Engineer: The binder covers a helical face and neighboring strand and loops on a response regulator receiver domain-containing protein from Actinoplanes.

The target sequence is: MTVNNGTAVDILLVQDDPAEALLLADELVTHKVVNKVQAAYDAPTALAYLNGTSPFGRPGTPDLVLLDVKLPGRDGRVILDRLRTLPAAQEVPVILLTDSPEAERILRQEQLPVQGYVAKPVDFACLMTIVRSIDSLGLQVLKSLDH

The starting minibinder is: MEEFRRFRRRRNGELTRREMLRFLRFLLKDEDFRRELREAFRRRNEERLRRLIRRYVGDGDFSEETIEKAMQLAENFRDLFASPSLDRYLRRRQ

In silico complex, binder last:
């Protein structure tokens, strides 16, 4: 995680499988779009990062949240609800990671306040298409990929 | 270690994404491995990190390319391997 060009995005990845998180982070960082990836492996940890409570010390400020809907012990929806009630984070775009294209289609019917859905295993081209379409991120991504 | 050895024997020198996930899941669940990995990172000791990974893949069915990829991942993403978030998560599951 040594690249920081000032226009890249910080990602909070909420995913209960550290191995999957590692491989996704590796793919993300090989693209100039991503500055760093912070992983959280359960809902309490993700919320502690956003709130700045132990062990983090200060509130995290991600540009994008990748949220796996299938977290053990808690629905990823709990995190989504809390994000939308946190003043510093309520505008942060969220992309849901789903178990399959079929699960994605079902979740779309729920009209959740998210900016996109990507079925696992994550297709990076699909993810970047969604990221480029997000107003708060689109200009950052174009500048990072330069041209 | 018996599950690790069975997994290793079925690998004929090639590694798919699914097999890499199984391998990483096994390594990341091993408390001794994680402790030694953190110590290798603290000391910035690349050779110790390589020896550690080789010890856990050990006896044979993984190619040198597989070991190098695991090394690359461990070095590039030490925060994911050694973060307080991962330690807390794994302790809660015990």
């Amino acid at each position: 995680m040594t690249v920081n060009n000032g226009t890249a995005v910080d990602i909070l990845l909420v995913q209960d499988d550290p191995a999957e998180a590692l491989l996704l982070a590796d793919e993300l960082v090989t693209h100039k779009v991503v500055n760093k990836v912070q992983a959280a492996y359960d809902a309490p940890t993700a919320l502690a990062y956003l709130n700045g409570t132990s062990p983090f010390g200060r509130p995290g400020t991600p540009d994008l949240v990748l949220l796996d809907v299938k977290l053990p012990g808690r629905d990823g929806r709990v995190i989504l609800d809390r994000l939308r009630t946190l003043p510093a984070a309520q505008e942060v775009p969220v992309i849901l990671l789903t178990d399959s294209p079929e699960a994605e289609r079902i979740l779309r019917q729920e009209q959740l306040p998210v900016q996109g859905y990507v079925a696992k295993p994550v297709d990076f081209a699909c993810l970047m298409t969604i990221v480029r379409s997000i107003d708060s991120l689109g200009l950052q991504v174009l500048k990072s990929l330069d041209h | 270690m018996e599950e690790f050895r069975r997994f290793r024997r079925r690998r004929n020198g090639e590694l798919t994404r699914r097999e890499m996930l199984r391998f990483l899941r096994f390594l990341l669940k091993d408390e001794d491995f994680r402790r030694e990995l953190r110590e290798a990172f603290r000391r910035r000791n690349e050779e110790r990190l390589r020896r550690l990974i080789r010890r856990y893949v050990g006896d044979g069915d993984f190619s040198e390319e597989t070991i190098e990829k695991a090394m690359q991942l461990a070095e590039n993403f030490r925060d994911l391997f050694a973060s307080p978030s991962l330690d807390r998560y794994l302790r809660r599951r015990q």

What is that surface like?

Analyst: The target's Pro18, Ala19, Leu22 and Leu23 form a nonpolar patch, bordered by acidic Asp17, Glu20 and Asp26, with Tyr41 nearby. All structures and binding outcomes here are computed from models, not measured. Each trial mutates the parent sequence, the best binder so far, and only a better-ranked variant replaces it.

Engineer: The first trial puts tyrosine in place of Phe77, which rests against target Leu22, Ala25, Asp26 and Val29. What happens?

Analyst: Predicted binding is weaker. Tyr77 hydrogen-bonds to target Asp26, but the binder shifts and the ring leaves Ala25 and Val29. The new bond probably doesn't repay the lost packing.

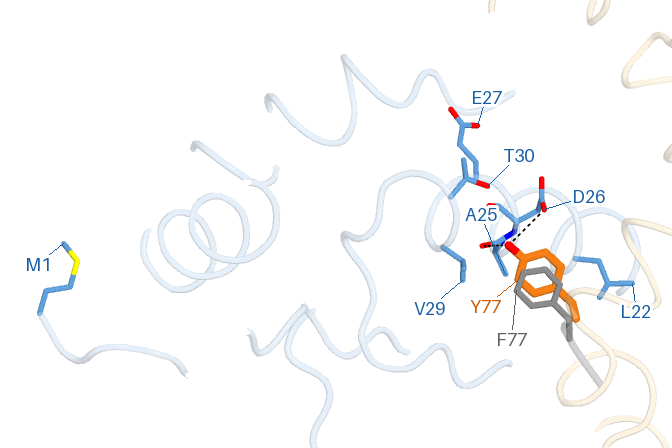
Tyrosine in place of Phe77 near target Leu22 and Asp26, with the old side chain gray, the new one orange and target residues blue. The close-ups each come from a single predicted structure, whose polar contacts are dashed; the text goes by what most predictions agree on, which may be fewer bonds.

Engineer: What about tyrosine in place of Leu28, which touches target Pro18 and Ala19?

Analyst: It ranks about the same. Tyr28 keeps those partners, and the pose moves, trading packing at target Asp26 for contacts through the binder's N-terminus. These may cancel out.

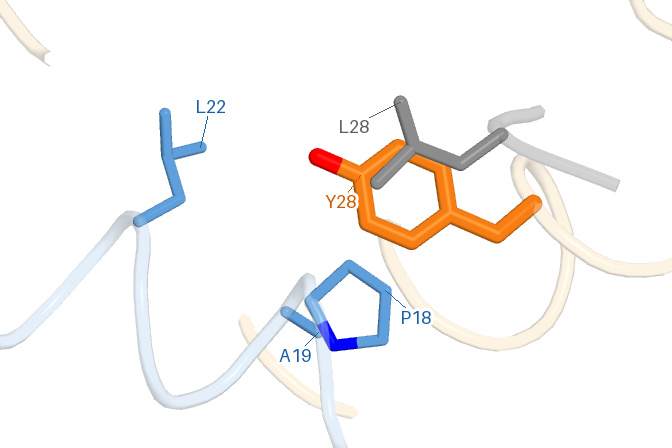
Tyrosine in place of Leu28, with target Pro18, Ala19 and Leu22.

Engineer: Next come isoleucine in place of Leu28, arginine in place of Asp61, histidine in place of Phe77, and phenylalanine in place of Leu80. Leu80 touches target Leu22 and Ala39, while Asp61 has no lasting contact.

Analyst: This ranks better and becomes the parent sequence. Ile28 keeps leucine's partners, and Arg61 makes no stable contact. His77 hydrogen-bonds to target Asp26 while retaining Leu22 and Ala25, and Phe80 covers Pro18 and Leu22. Both rings plausibly suit the patch, but no mutation can be credited alone.

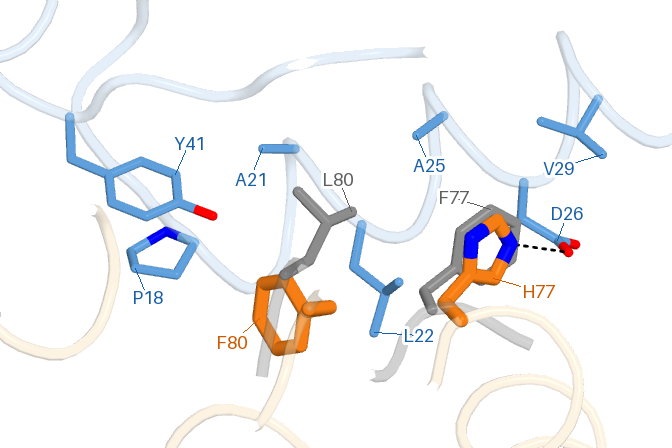
Histidine in place of Phe77 and phenylalanine in place of Leu80, with target Pro18, Leu22 and Asp26.

Engineer: Now take valine in place of Leu21, aspartate in place of both Asn76 and His77, and alanine in place of Ser85. On the target, Leu21 contacts Ala19, Glu20 and Leu23, Asn76 grazes Asp26, and Ser85 touches Tyr41 and bonds to Ala39's backbone.

Analyst: The set is expected to hurt badly, and no reliable binding arrangement emerges. The new carboxylates may repel target Asp26, and alanine lacks serine's hydrogen-bonding hydroxyl.

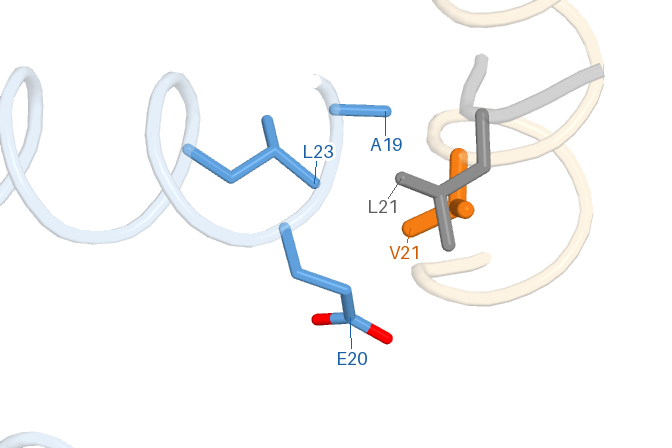
Valine in place of Leu21, with target Ala19, Glu20 and Leu23.

Engineer: And asparagine in place of both Arg17 and Arg25, methionine in place of Leu73, and phenylalanine in place of Leu86? On the target, Arg17 brushes Leu23, Arg25 pairs with Asp17 and Glu20, Leu73 meets Leu22 and Asp26, and Leu86 meets Pro18 and Tyr41.

Analyst: Predicted binding is far weaker. The model cannot place the binder confidently, so contacts offer no explanation.

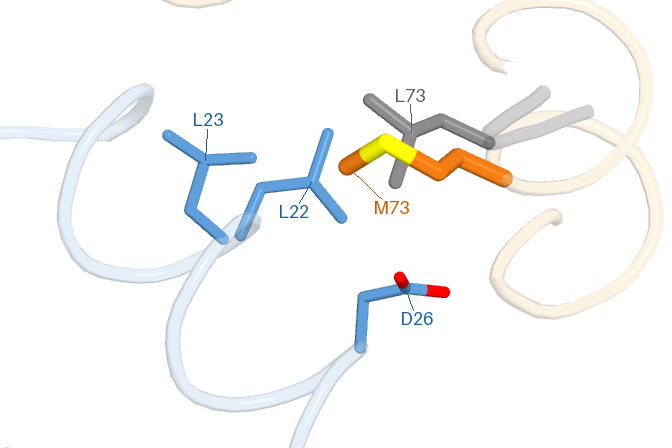
Methionine in place of Leu73, with target Leu22, Leu23 and Asp26.

Engineer: Consider phenylalanine in place of both Leu24 and Leu73, proline in place of Asn76, and leucine in place of Phe81. Leu24 lies against target Ala19, Leu22 and Leu23, and Phe81 skims Leu22.

Analyst: That ranks far worse. The binder moves: Pro76 reaches target Val29, but Phe24 and Leu81 only graze Leu22, and Phe73 hardly meets Asp26. The larger rings may fit poorly, and proline may distort its helix.

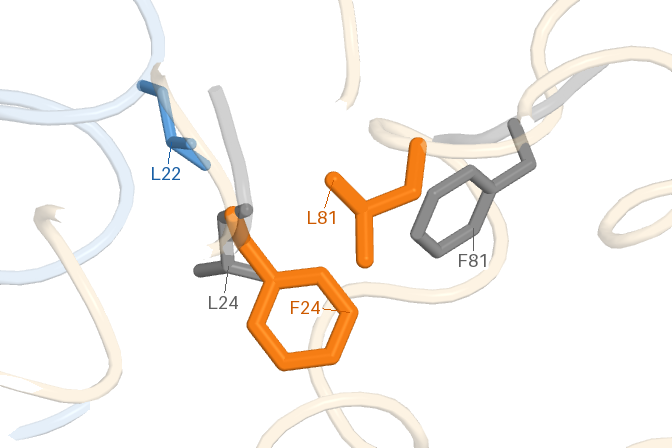
Phenylalanine in place of Leu24 and leucine in place of Phe81 near target Leu22, with the old binder laid onto the new pose.

Engineer: What of glutamate in place of Leu24, isoleucine in place of Arg25, phenylalanine in place of Leu73, and serine in place of Pro84, which touches target Pro55?

Analyst: The combination is predicted to be severely damaging, leaving no dependable pose. Glu24 could put charge against the nonpolar patch, though its effect isn't isolated.

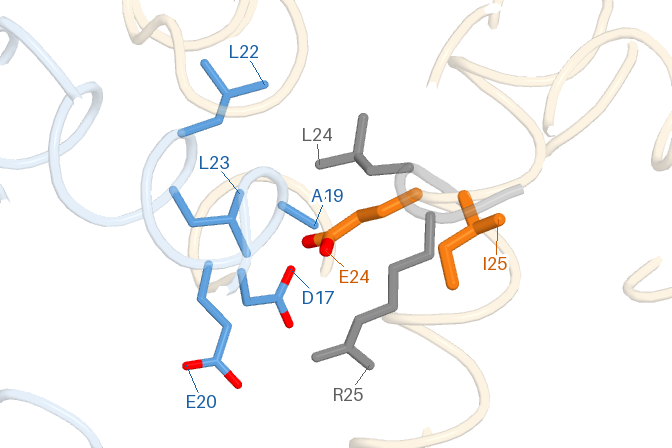
Isoleucine in place of Arg25 and glutamate in place of Leu24, laid onto the earlier pose near target Glu20 and Leu22.

Engineer: Suppose we put tyrosine in place of Ile28, which contacts target Pro18 and Ala19.

Analyst: It ranks worse. Tyr28 keeps both, but binder Leu73 loses target Leu22. The ring adds no partners in either background and may disturb packing elsewhere.

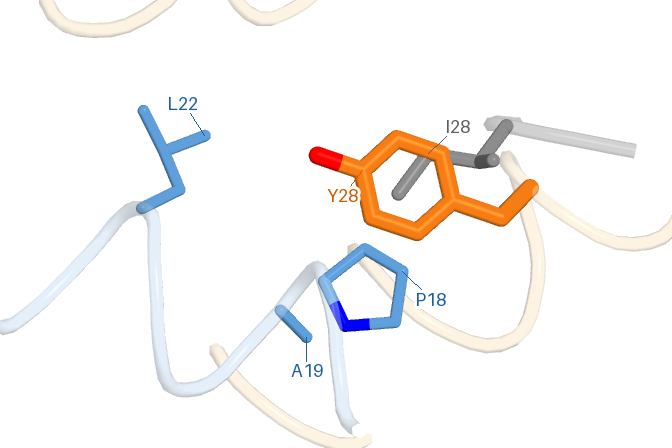
Tyrosine in place of Ile28, with target Pro18, Ala19 and Leu22.

Engineer: How about glutamate in place of Leu21, which sits on target Ala19, Glu20 and Leu23?

Analyst: This is expected to hurt. Glu21 retains target Leu23 but loses Ala19 and brings negative charge close to Glu20. Repulsion and poorer packing are the likely costs.

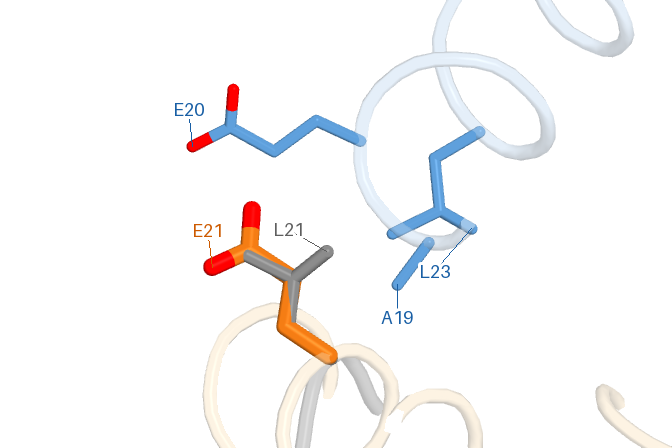
Glutamate in place of Leu21, with target Ala19, Glu20 and Leu23.

Engineer: And valine in place of Arg25, which forms salt bridges with target Asp17 and Glu20?

Analyst: Predicted binding is stronger, and this becomes the parent sequence. Val25 nestles against target Pro18, Ala19 and Leu22. Binder Arg17 gains bonds to target Asp26 and Thr30, and Arg18 reaches Leu23, although Met20 and Leu21 give up some packing. A compact nonpolar group probably seats this helix better than exposed salt bridges do. The earlier asparagine and isoleucine here came with other mutations, so they aren't clean comparisons.

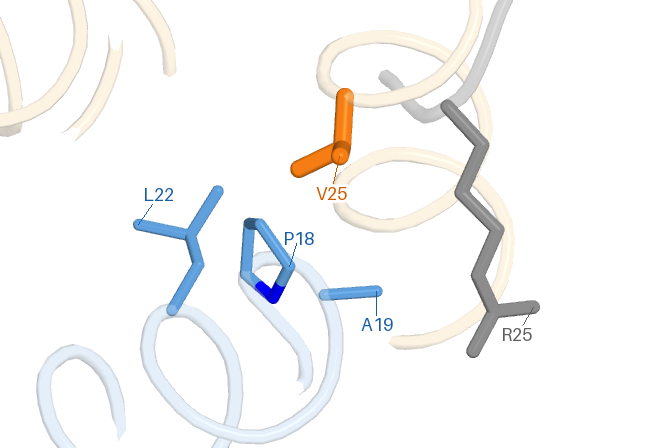
Valine in place of Arg25 near target Pro18, Ala19 and Leu22, with the old binder laid onto the new pose.

Engineer: Now try leucine in place of Arg17, methionine in place of Leu73, and tyrosine in place of both Arg18 and Phe80. Leu73 now only skims target Asp26, and Phe80 covers Pro18 and Leu22.

Analyst: The variant ranks worse. Tyr18 hydrogen-bonds to target Asp17 and Met73 packs more widely, but Tyr80 loses Pro18, and Leu17 swaps the Asp26 and Thr30 bonds for contact with Leu23. Those losses may outweigh the gains.

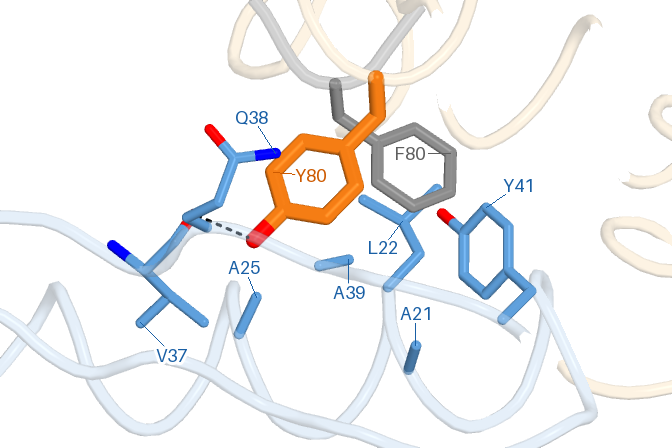
Tyrosine in place of Phe80, with target Leu22, Ala39 and Tyr41.

Engineer: What about lysine in place of Ser83, a loop residue just brushing target Gln38?

Analyst: It is expected to hurt greatly. Lys83 finds no lasting partner. Binder Pro84 loses target Pro55, Ser85 its bond to Gln38, and Val25 its contact with Pro18. Serine may shape the turn that positions the following helix.

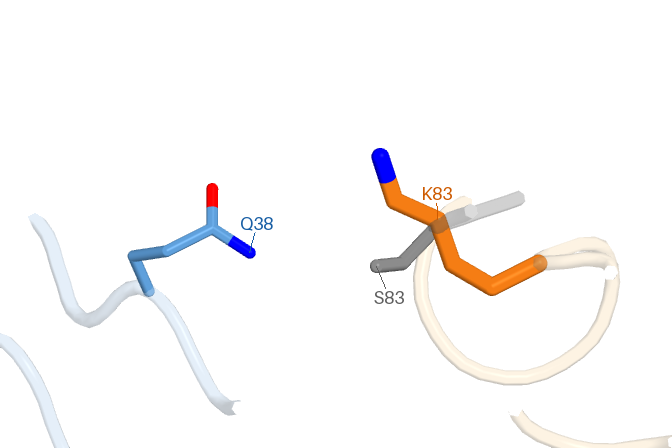
Lysine in place of Ser83, with target Gln38.

Engineer: And alanine in place of Arg92, which forms a salt bridge with target Asp42?

Analyst: That is predicted to be tolerated, with the ranking essentially unchanged. Ala92 makes no stable contact, suggesting this peripheral bridge contributes little.

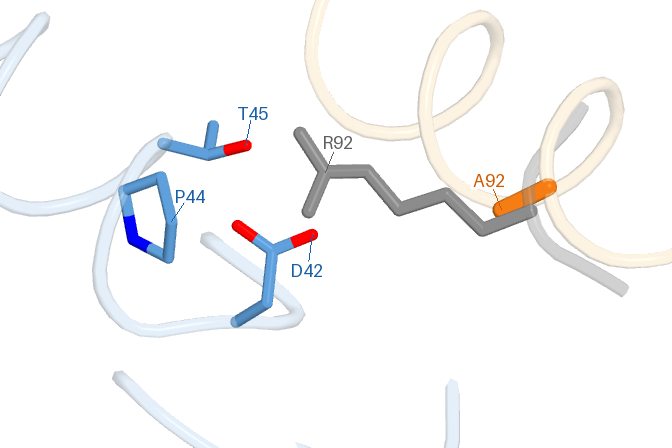
Alanine in place of Arg92, with target Asp42, Pro44 and Thr45.

Engineer: What does isoleucine in place of Phe62 do? That loop residue has no regular target contact.

Analyst: Predicted binding stays level, so the parent sequence stands. Ile62 also stays off the target, which probably explains the indifference.

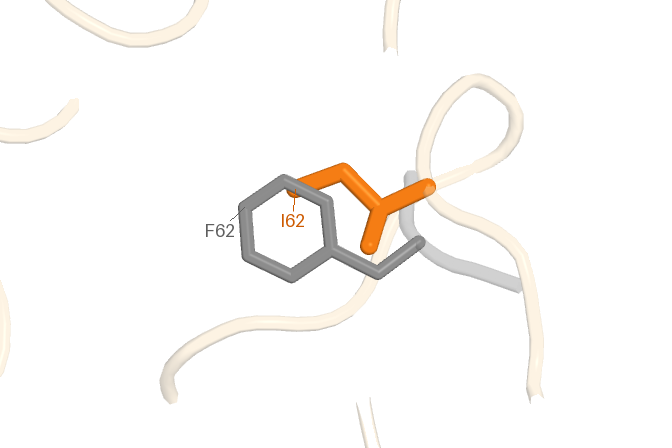
Isoleucine in place of Phe62, with no target residue close enough to draw.

Engineer: Take lysine in place of Arg18, arginine in place of Leu73, leucine in place of Phe80, and tyrosine in place of Arg93, which grazes target Asp16.

Analyst: Together they rank far worse. Arg73 pairs with target Asp26, Lys18 scarcely reaches Leu23, and Tyr93 has no steady partner. Leu80 packs widely toward the target's strand, but both it and Val25 are off Pro18, while binder Arg22 loses its bridge to target Glu20. The new contacts apparently don't compensate.

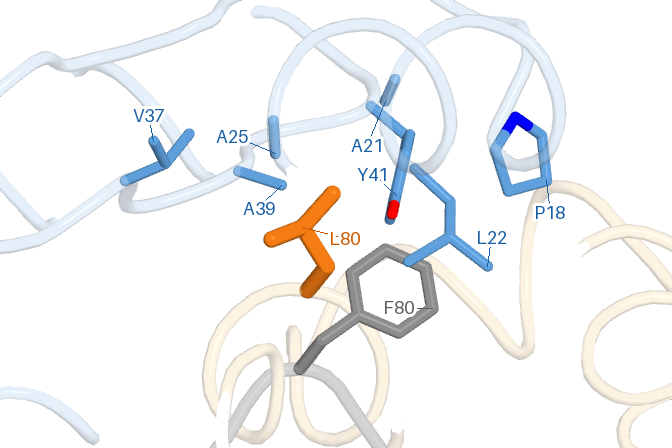
Leucine in place of Phe80, with target Pro18, Leu22 and Val37.

Engineer: What about tyrosine in place of both Arg18 and Phe80, leucine in place of Tyr89, and phenylalanine in place of Arg92? Tyr89 rests on target Pro18 and Tyr41.

Analyst: Predicted binding is much weaker. Tyr18 and Leu89 keep the old partners, Tyr80 bonds to target Pro18's backbone, and Phe92 reaches Pro72. However, binder Arg22 loses its bridge to target Glu20, and Ser85 its bonds to Gln38 and Ala39, which may account for the drop.

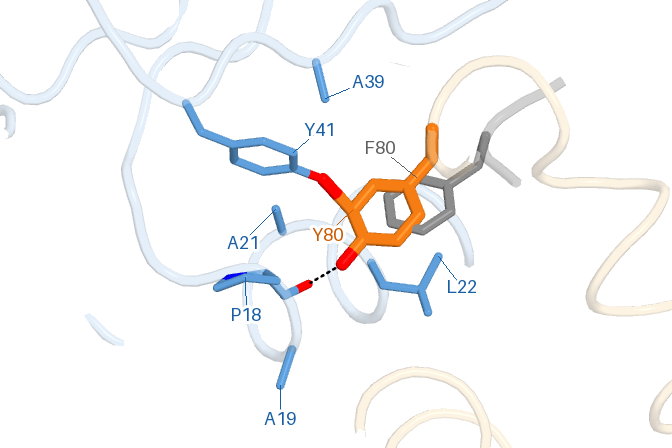
Tyrosine in place of Phe80, with target Pro18, Leu22 and Tyr41.

Engineer: Which design is best overall, and what does this target want?

Analyst: The best carries Val25, Ile28, Arg61, His77 and Phe80. It ranks far better than the start, with a confidently predicted interface.

Its sequence is: MEEFRRFRRRRNGELTRREMLRFLVFLIKDEDFRRELREAFRRRNEERLRRLIRRYVGDGRFSEETIEKAMQLAENHRDFFASPSLDRYLRRRQ

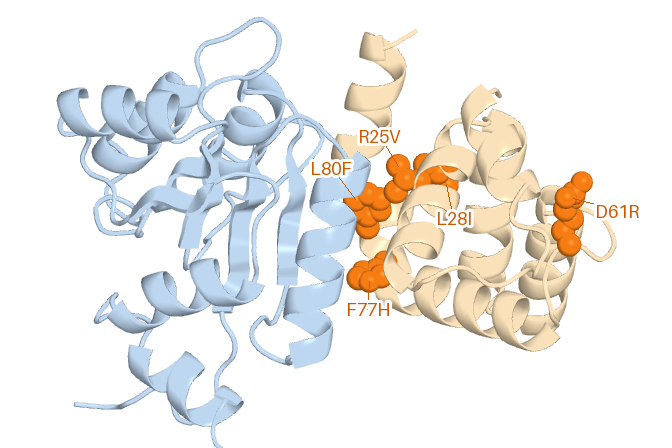
The whole final complex, with the target pale blue, the binder pale orange and side chains that differ from the start as orange spheres.

The predictions favor nonpolar cover for target Pro18, Ala19, Leu22 and Leu23, supplied by binder Leu21, compact Val25, Phe80, Phe81, Leu86 and Tyr89. Around it they favor polar partners: binder Arg17 and His77 for target Asp26, Arg22 for Glu20, and Ser85 for Gln38 and Ala39's backbone. Much of this rests on contacts and grouped mutations, with Val25 the only isolated gain. Binder positions 62 and 92 appear permissive.

They disfavor glutamate at binder position 21, tyrosine at 77, tyrosine in place of Ile28, and especially lysine in place of Ser83. Extra hydrogen bonds or salt bridges are not expected to help reliably when they cost packing on the central patch.